# Designing a minibinder for tetracycline repressor protein 2

Target, tetracycline repressor protein 2 from Gammaproteobacteria: MMSRLDKSKVINSALELLNEVGIEGLTTRKLAQKLGVEQPTLYWHVKNKRALLDALAIEMLDRHHTHFCPLEGESWQDFLRNNAKSFRCALLSHRDGAKVHLGTRPTEKQYETLENQLAFLCQQGFSLENALYALSAVGHFYFRLRIGRSRASSR

Starting binder: RKLTKKEVETRLHKFVKEKISPKLEELQKKAGIGGGSLTPSSLTKEFLSFLFRLFTKVAYLYLIIFDDDDFDDDDEEIISEEELEELLRKAER

In silico complex, binder last:
């Protein structure tokens, strides 16, 4: 009976393994070994390394990117700062975390979140273009300090 | 010579603008032909996927160039222009 292996245990062990060996050393073979299961058993949960990396990226964001939408009454300045810090926290949560995210495909929830973030900024007076720039990692910090919309000079 | 934190931020912002602007202009022209304007909800999943990849690359560059803390001293010199250009060249791939 192989019912003791669940997705949560697979993901937790994979995140531990990522910290131990980095993204280049992370393989489904090593993960099966760490879990104490045969590779066919792991295959039922994780088809390949890309699927594993996608799952790890989702989990890192779920755990650490807690400020993905504005809070009720939050200013756009505070939202941009907190969103950027939250995202950075997720990328730094594990060894090679940013590299894990570089190759992954966004989920439907992540597409919806990005649309909602852009809509919020546009309601605050941003052009769509400036809202896009504000949400970049550089834009989050840059707009926090220097306000790059049409109302303020940039430096 | 070495670049300050402020100069690096400006260069990264320029990099982002150069990647987004042409794609956004193409989408705006297509929306104008259809008689509408471009809104957040009208962005294609393909464009949003491009944005996620771009934002992640830029966040990665930010992490390897800057400290873990917020910007304490904009005038602090942190990286040479040659080093920054090499990082940006790699990121375009």

All structures and outcomes here are computed predictions, not experimental measurements.

## S49→F/A59→F/L63→M

How would you characterise the impact of S49→F/A59→F/L63→M on the bound state? Its predicted stability is essentially unaltered, so the starting design remains the incumbent, the best so far.

All three replacements lie in binder helix 2. F49 adds target R105 and P106 to the serine's contact with Y111. F59 reaches beyond target F87 to A84, R88, L91, V138 and G139, while M63 keeps L91 and trades R88 for L92. Elsewhere, binder K45 loses target Y111 and binder Y60 loses target K99. Broader contact brings no net benefit here.

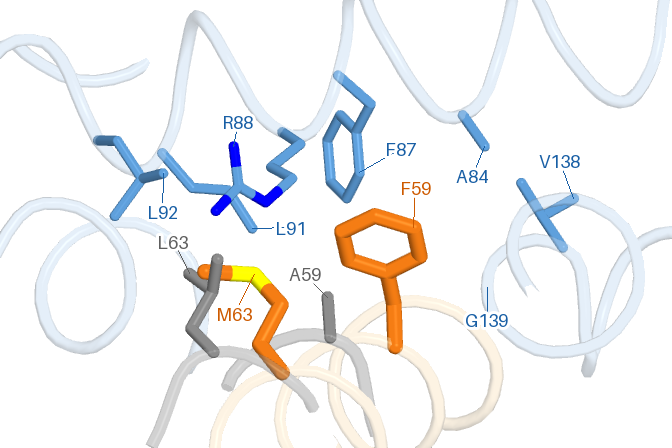
A59→F and L63→M near target F87, R88, L91 and L92, with old side chains in gray, new ones in orange and target residues in blue. Only one of the repeated predictions is pictured each time, with dashes for its possible hydrogen bonds; a bond that most other predictions lack is treated as absent in the text.

## K17→N

With a budget only for improvements, does K17→N qualify? It doesn't; predicted binding is flat.

Lysine and asparagine at this helix 1 position both rest against target Y133, suggesting that the contact needs no positive charge.

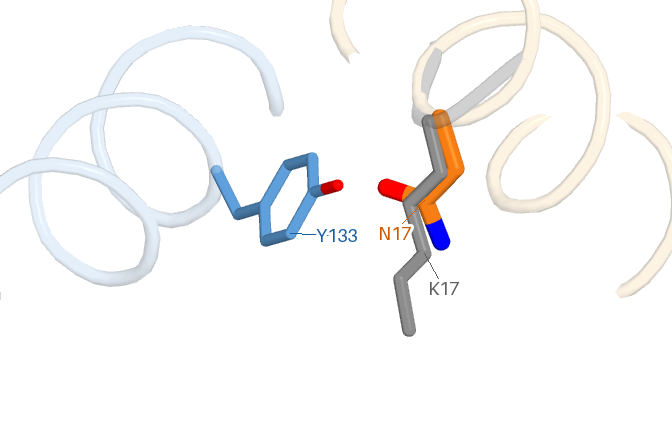
K17→N beside target Y133.

## L43→A

True or false: L43→A would cost the binder some of its predicted binding. True, a great deal is lost.

L43, in the loop before binder helix 2, packs against target L128. With alanine, the complex can no longer be modelled confidently. The leucine probably supplies a hydrophobic anchor that a methyl group is too short to replace.

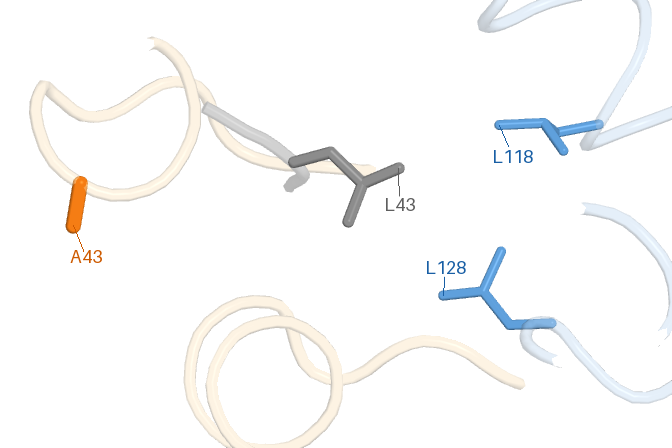
L43→A laid onto the incumbent's pose, with target L118 and L128.

## L12→V

What does L12→V do to the bound state? Its modelled stability stays about the same.

In binder helix 1, L12 has no consistent partner, whereas valine meets target V138. This small hydrophobic contact is apparently worth little, and the leucine stays.

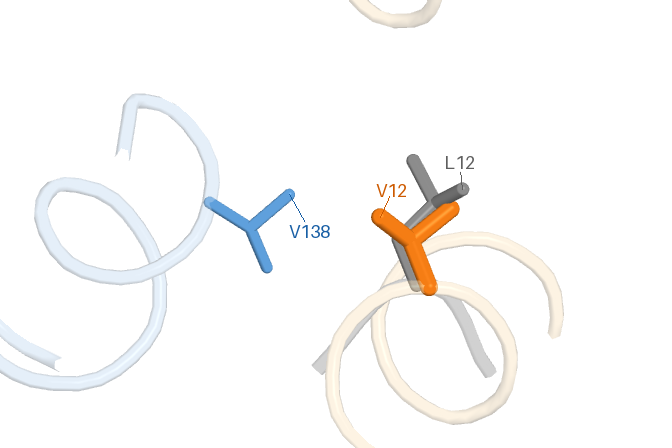
L12→V beside target V138.

## T39→E/L48→R/D70→R

Does T39→E/L48→R/D70→R earn a place on a tight budget? It doesn't; predicted binding falls sharply.

In helix 2, R48 keeps the leucine's contacts with target Y111 and L114 and forms a salt bridge to E115. In the binder's loops, position 39 only grazes target L128 before and after, position 70 loses a faint contact with target R144, and L38 leaves target L128. Putting a charge beside hydrophobic L114 may cost more than the bridge repays, but no replacement is tested alone.

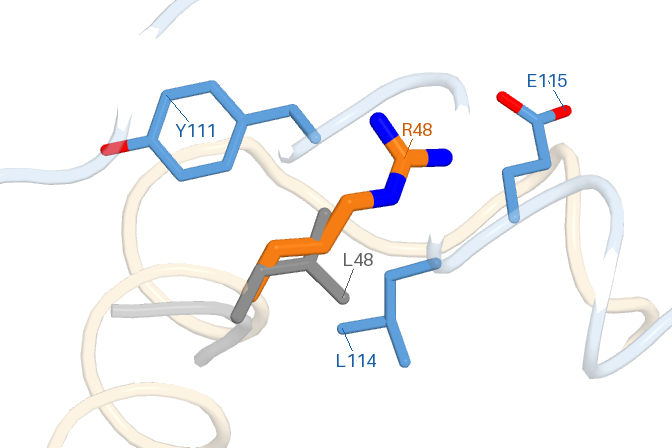
L48→R with target Y111, L114 and E115.

## K45→R

True or false: K45→R would weaken predicted binding. False; it gains binding in the model and becomes the incumbent.

Near the start of helix 2, lysine forms a salt bridge with target E108 and lies against Y111. Arginine keeps both and also bridges to E115. Its longer reach and broad guanidinium group probably suit these glutamates on the same target helix. Binder S21 also gains hydrogen bonds to target E129 and Y133, which may contribute.

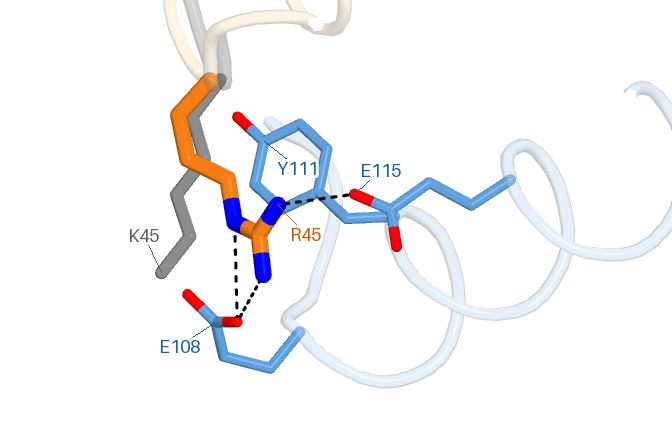
K45→R with target E108, Y111 and E115.

## K17→R

How does K17→R affect the bound state? It is predicted to be about as stable as before.

Arginine sits against target Y133 as lysine does, while nearby binder H13 loses that tyrosine. No salt bridge forms, which may explain why the substitution that helps at position 45 does little here.

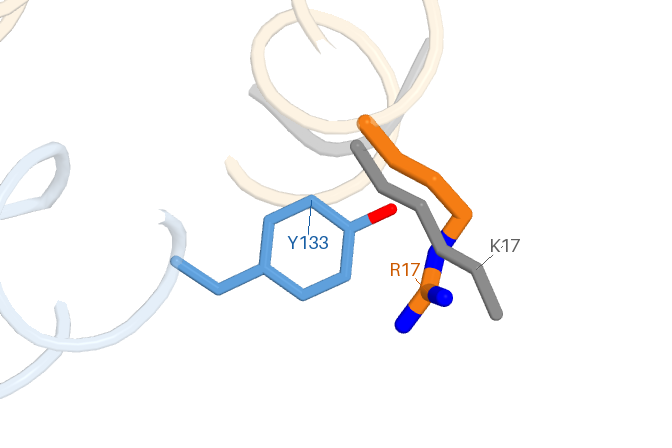
K17→R beside target Y133.

## E9→K/L51→I/F52→L

If only stronger binders are funded, does E9→K/L51→I/F52→L qualify? It qualifies; predicted binding goes up, and this mutant becomes the incumbent, retaining R45.

In helix 1, K9 keeps the glutamate's contact with target F141 but loses L145. In helix 2, I51 holds target L114 and L132 just as leucine does. L52 retains the phenylalanine's contacts with target P106 and Q110 and adds Y111 and L114, so a smaller side chain may nestle better here. The credit cannot be divided among the three. The gain comes despite the loss of binder S21's hydrogen bonds.

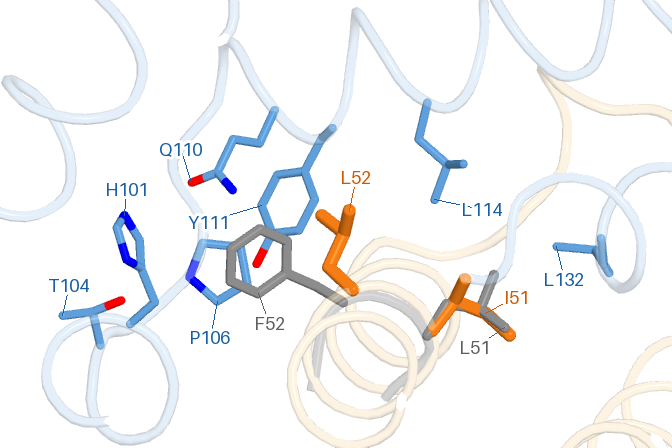
F52→L and L51→I with target P106, Q110, Y111, L114 and L132.

## L48→F/I51→T/Y60→R

True or false: L48→F/I51→T/Y60→R would sacrifice predicted binding. True, and heavily; no reliable bound arrangement emerges.

These helix 2 positions all engage the target in the incumbent: L48 at Y111, L114 and E115, I51 at L114 and L132, and Y60 at A98 and L102. The mutant adds bulk at the first and polarity or charge at the others. Any of these could disrupt hydrophobic packing, but without trustworthy new contacts the cause stays open.

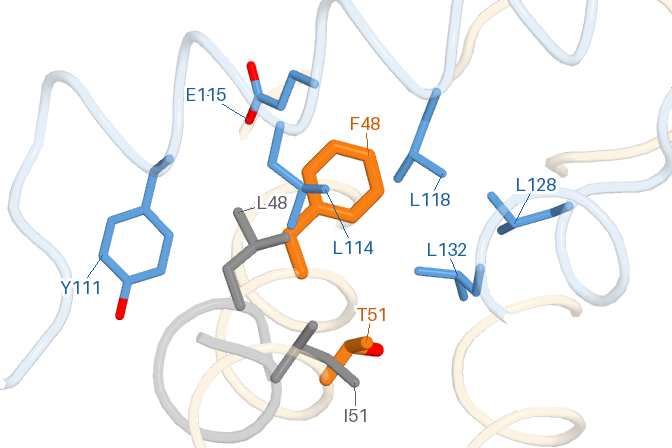
L48→F and I51→T with target Y111, L114, E115, L118, L128 and L132.

## L52→I/K57→G/V58→Y

How does the bound state respond to L52→I/K57→G/V58→Y? It is predicted to be destabilised.

Along helix 2, I52 keeps the leucine's target partners, G57 nearly loses the lysine's contact with target L102, and Y58 covers target S136, A137 and V138, where valine only brushes A137. Elsewhere, binder K9 loses target F141, binder V16 loses target S136, and binder R45 loses its bridge to target E115. Glycine may loosen the helix, or tyrosine may displace its neighbours.

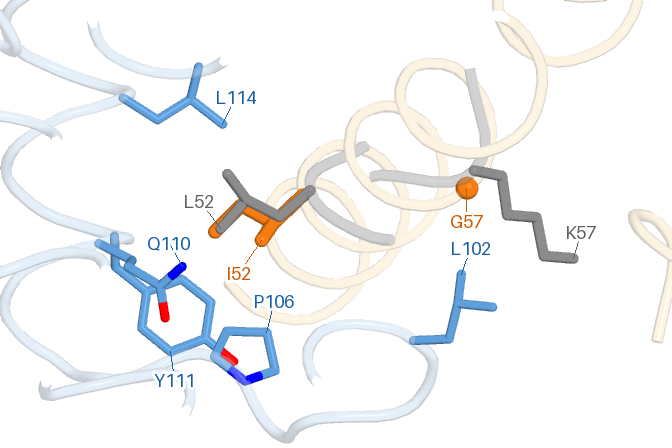
L52→I and K57→G with target L102, P106, Q110, Y111 and L114.

## K90→F

Is K90→F worth paying for as an improvement? It isn't; computed binding is level.

K90, in binder helix 3, has no regular target contact. Phenylalanine just skims target L102, while binder K9 loses target F141. The position seems too peripheral for an aromatic ring to help.

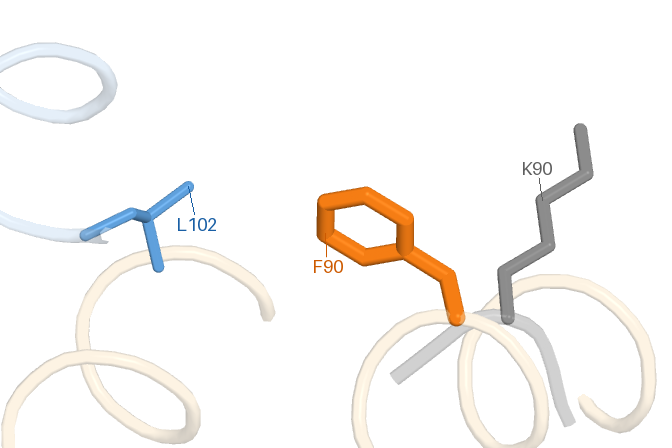
K90→F near target L102.

## K17→R on the current incumbent

True or false: K17→R would cost predicted binding in this background. False; binding is retained in the model, without a gain.

Arginine again lies against target Y133, with no contact changes elsewhere. Since lysine, asparagine and arginine perform alike, this helix 1 position appears tolerant of polar side chains. K17 stays.

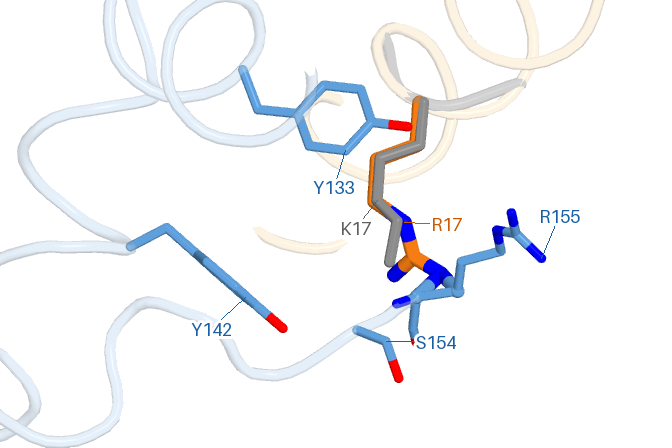
K17→R with target Y133, Y142, S154 and R155.

## L38→S

What is the effect of L38→S on the bound state? The prediction is a less stable complex.

Leucine in this binder loop packs against target L128, whereas serine finds no lasting partner. Binder P40 also loses L128, and binder L24 shifts onto it from target L132. Binder S21 regains its hydrogen bonds, but these apparently cannot make up for a disturbed hydrophobic cluster.

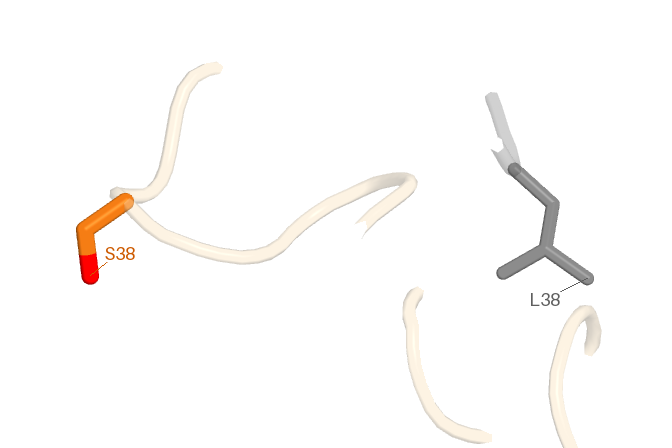
L38→S with the old binder laid onto the new pose, where no target residue is close enough to draw.

## H13→L/P40→Q/V58→S

Would H13→L/P40→Q/V58→S make an improvements-only shortlist? It wouldn't; predicted binding drops steeply.

In helix 1, L13 gives up the histidine's packing on target Y133 and Y142 and only grazes V138. In the loop, Q40 keeps target L118 and A119 but loses L128. In helix 2, S58, like valine, makes only glancing contact. Binder R45 also loses its bridge to target E115. Losing the histidine's ring contacts or the proline's rigid nonpolar fit could each be responsible.

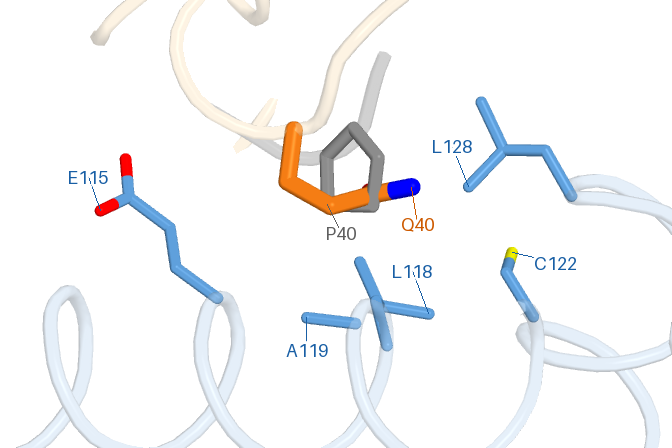
P40→Q with target E115, L118, A119, C122 and L128.

## R45→Y/I51→F/A59→Y

True or false: R45→Y/I51→F/A59→Y would reduce predicted binding. True, by a wide margin.

All three sit in helix 2. Y45 still touches target Y111 but cannot form salt bridges with E108 or E115. F51 adds target L135 to L114 and L132, and Y59 adds target A84 and L91 to F87. The lost charge pairing is a plausible cause, though crowding may contribute. Size alone at 59 is a weaker explanation, since an earlier mutant accommodates phenylalanine there.

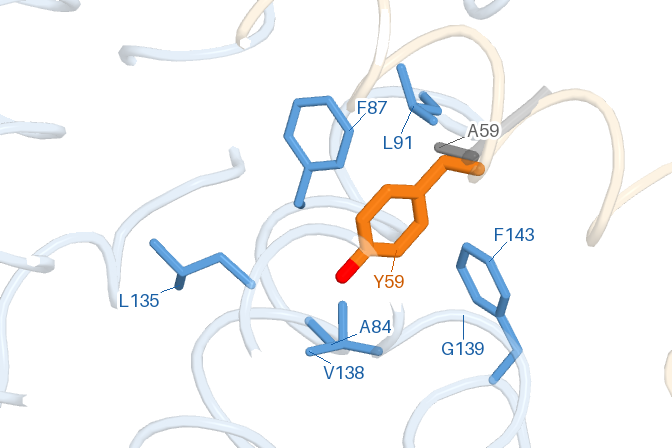
A59→Y with target A84, F87, L91, L135, V138, G139 and F143.

## T10→D

How would you describe the bound state after T10→D? Its computed stability hardly changes.

In binder helix 1, threonine has no persistent target contact and aspartate merely brushes target Y142, probably too lightly to matter.

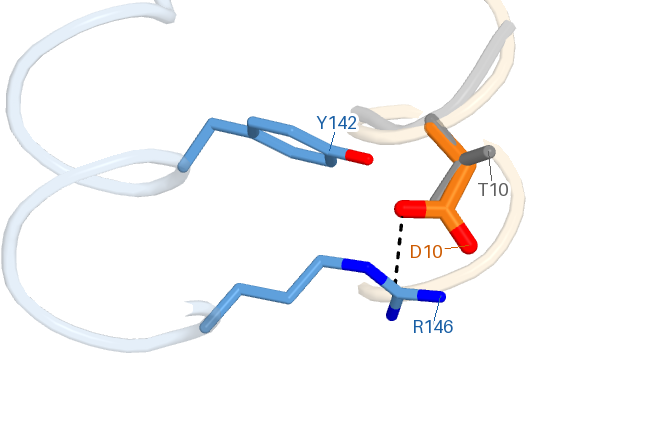
T10→D near target Y142 and R146.

## The resulting design

The best design carries E9→K/K45→R/L51→I/F52→L. It has a confidently modelled interface and is predicted to bind better than the starting design.

Final binder: RKLTKKEVKTRLHKFVKEKISPKLEELQKKAGIGGGSLTPSSLTREFLSFILRLFTKVAYLYLIIFDDDDFDDDDEEIISEEELEELLRKAER

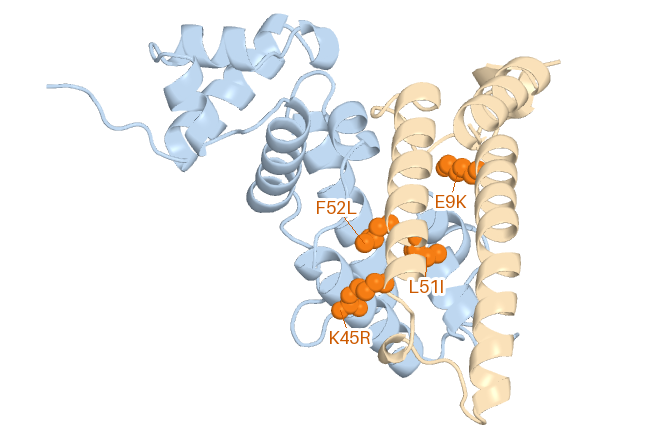
The final complex, with the target in pale blue, the binder in pale orange and the side chains changed from the start as orange spheres.

## What this target wants

The predictions favor hydrophobic side chains around target L128. Binder L43 and L38 each matter when tested alone, and P40 belongs to the same cluster. They also favor arginine at binder position 45, pairing with target E108 and E115 while lying against Y111.

Along binder helix 2, the favored design places the medium-sized aliphatics L48, I51 and L52 against the target surface formed by Y111, L114 and L132, with Y60 meeting target A98 and L102. In helix 1, binder H13 packs against target Y133 and Y142. The evidence for these comes from combined replacements and is less certain.

Binder positions 10, 12, 17 and 90 tolerate the replacements tried but offer no predicted gain. The predictions argue against shrinking the loop leucines and, more tentatively, against removing the charge at 45 or putting polar or aromatic side chains at 48 and 51. Extra contacts alone are a poor guide, since mutants that gain them through added bulk do no better and often do worse.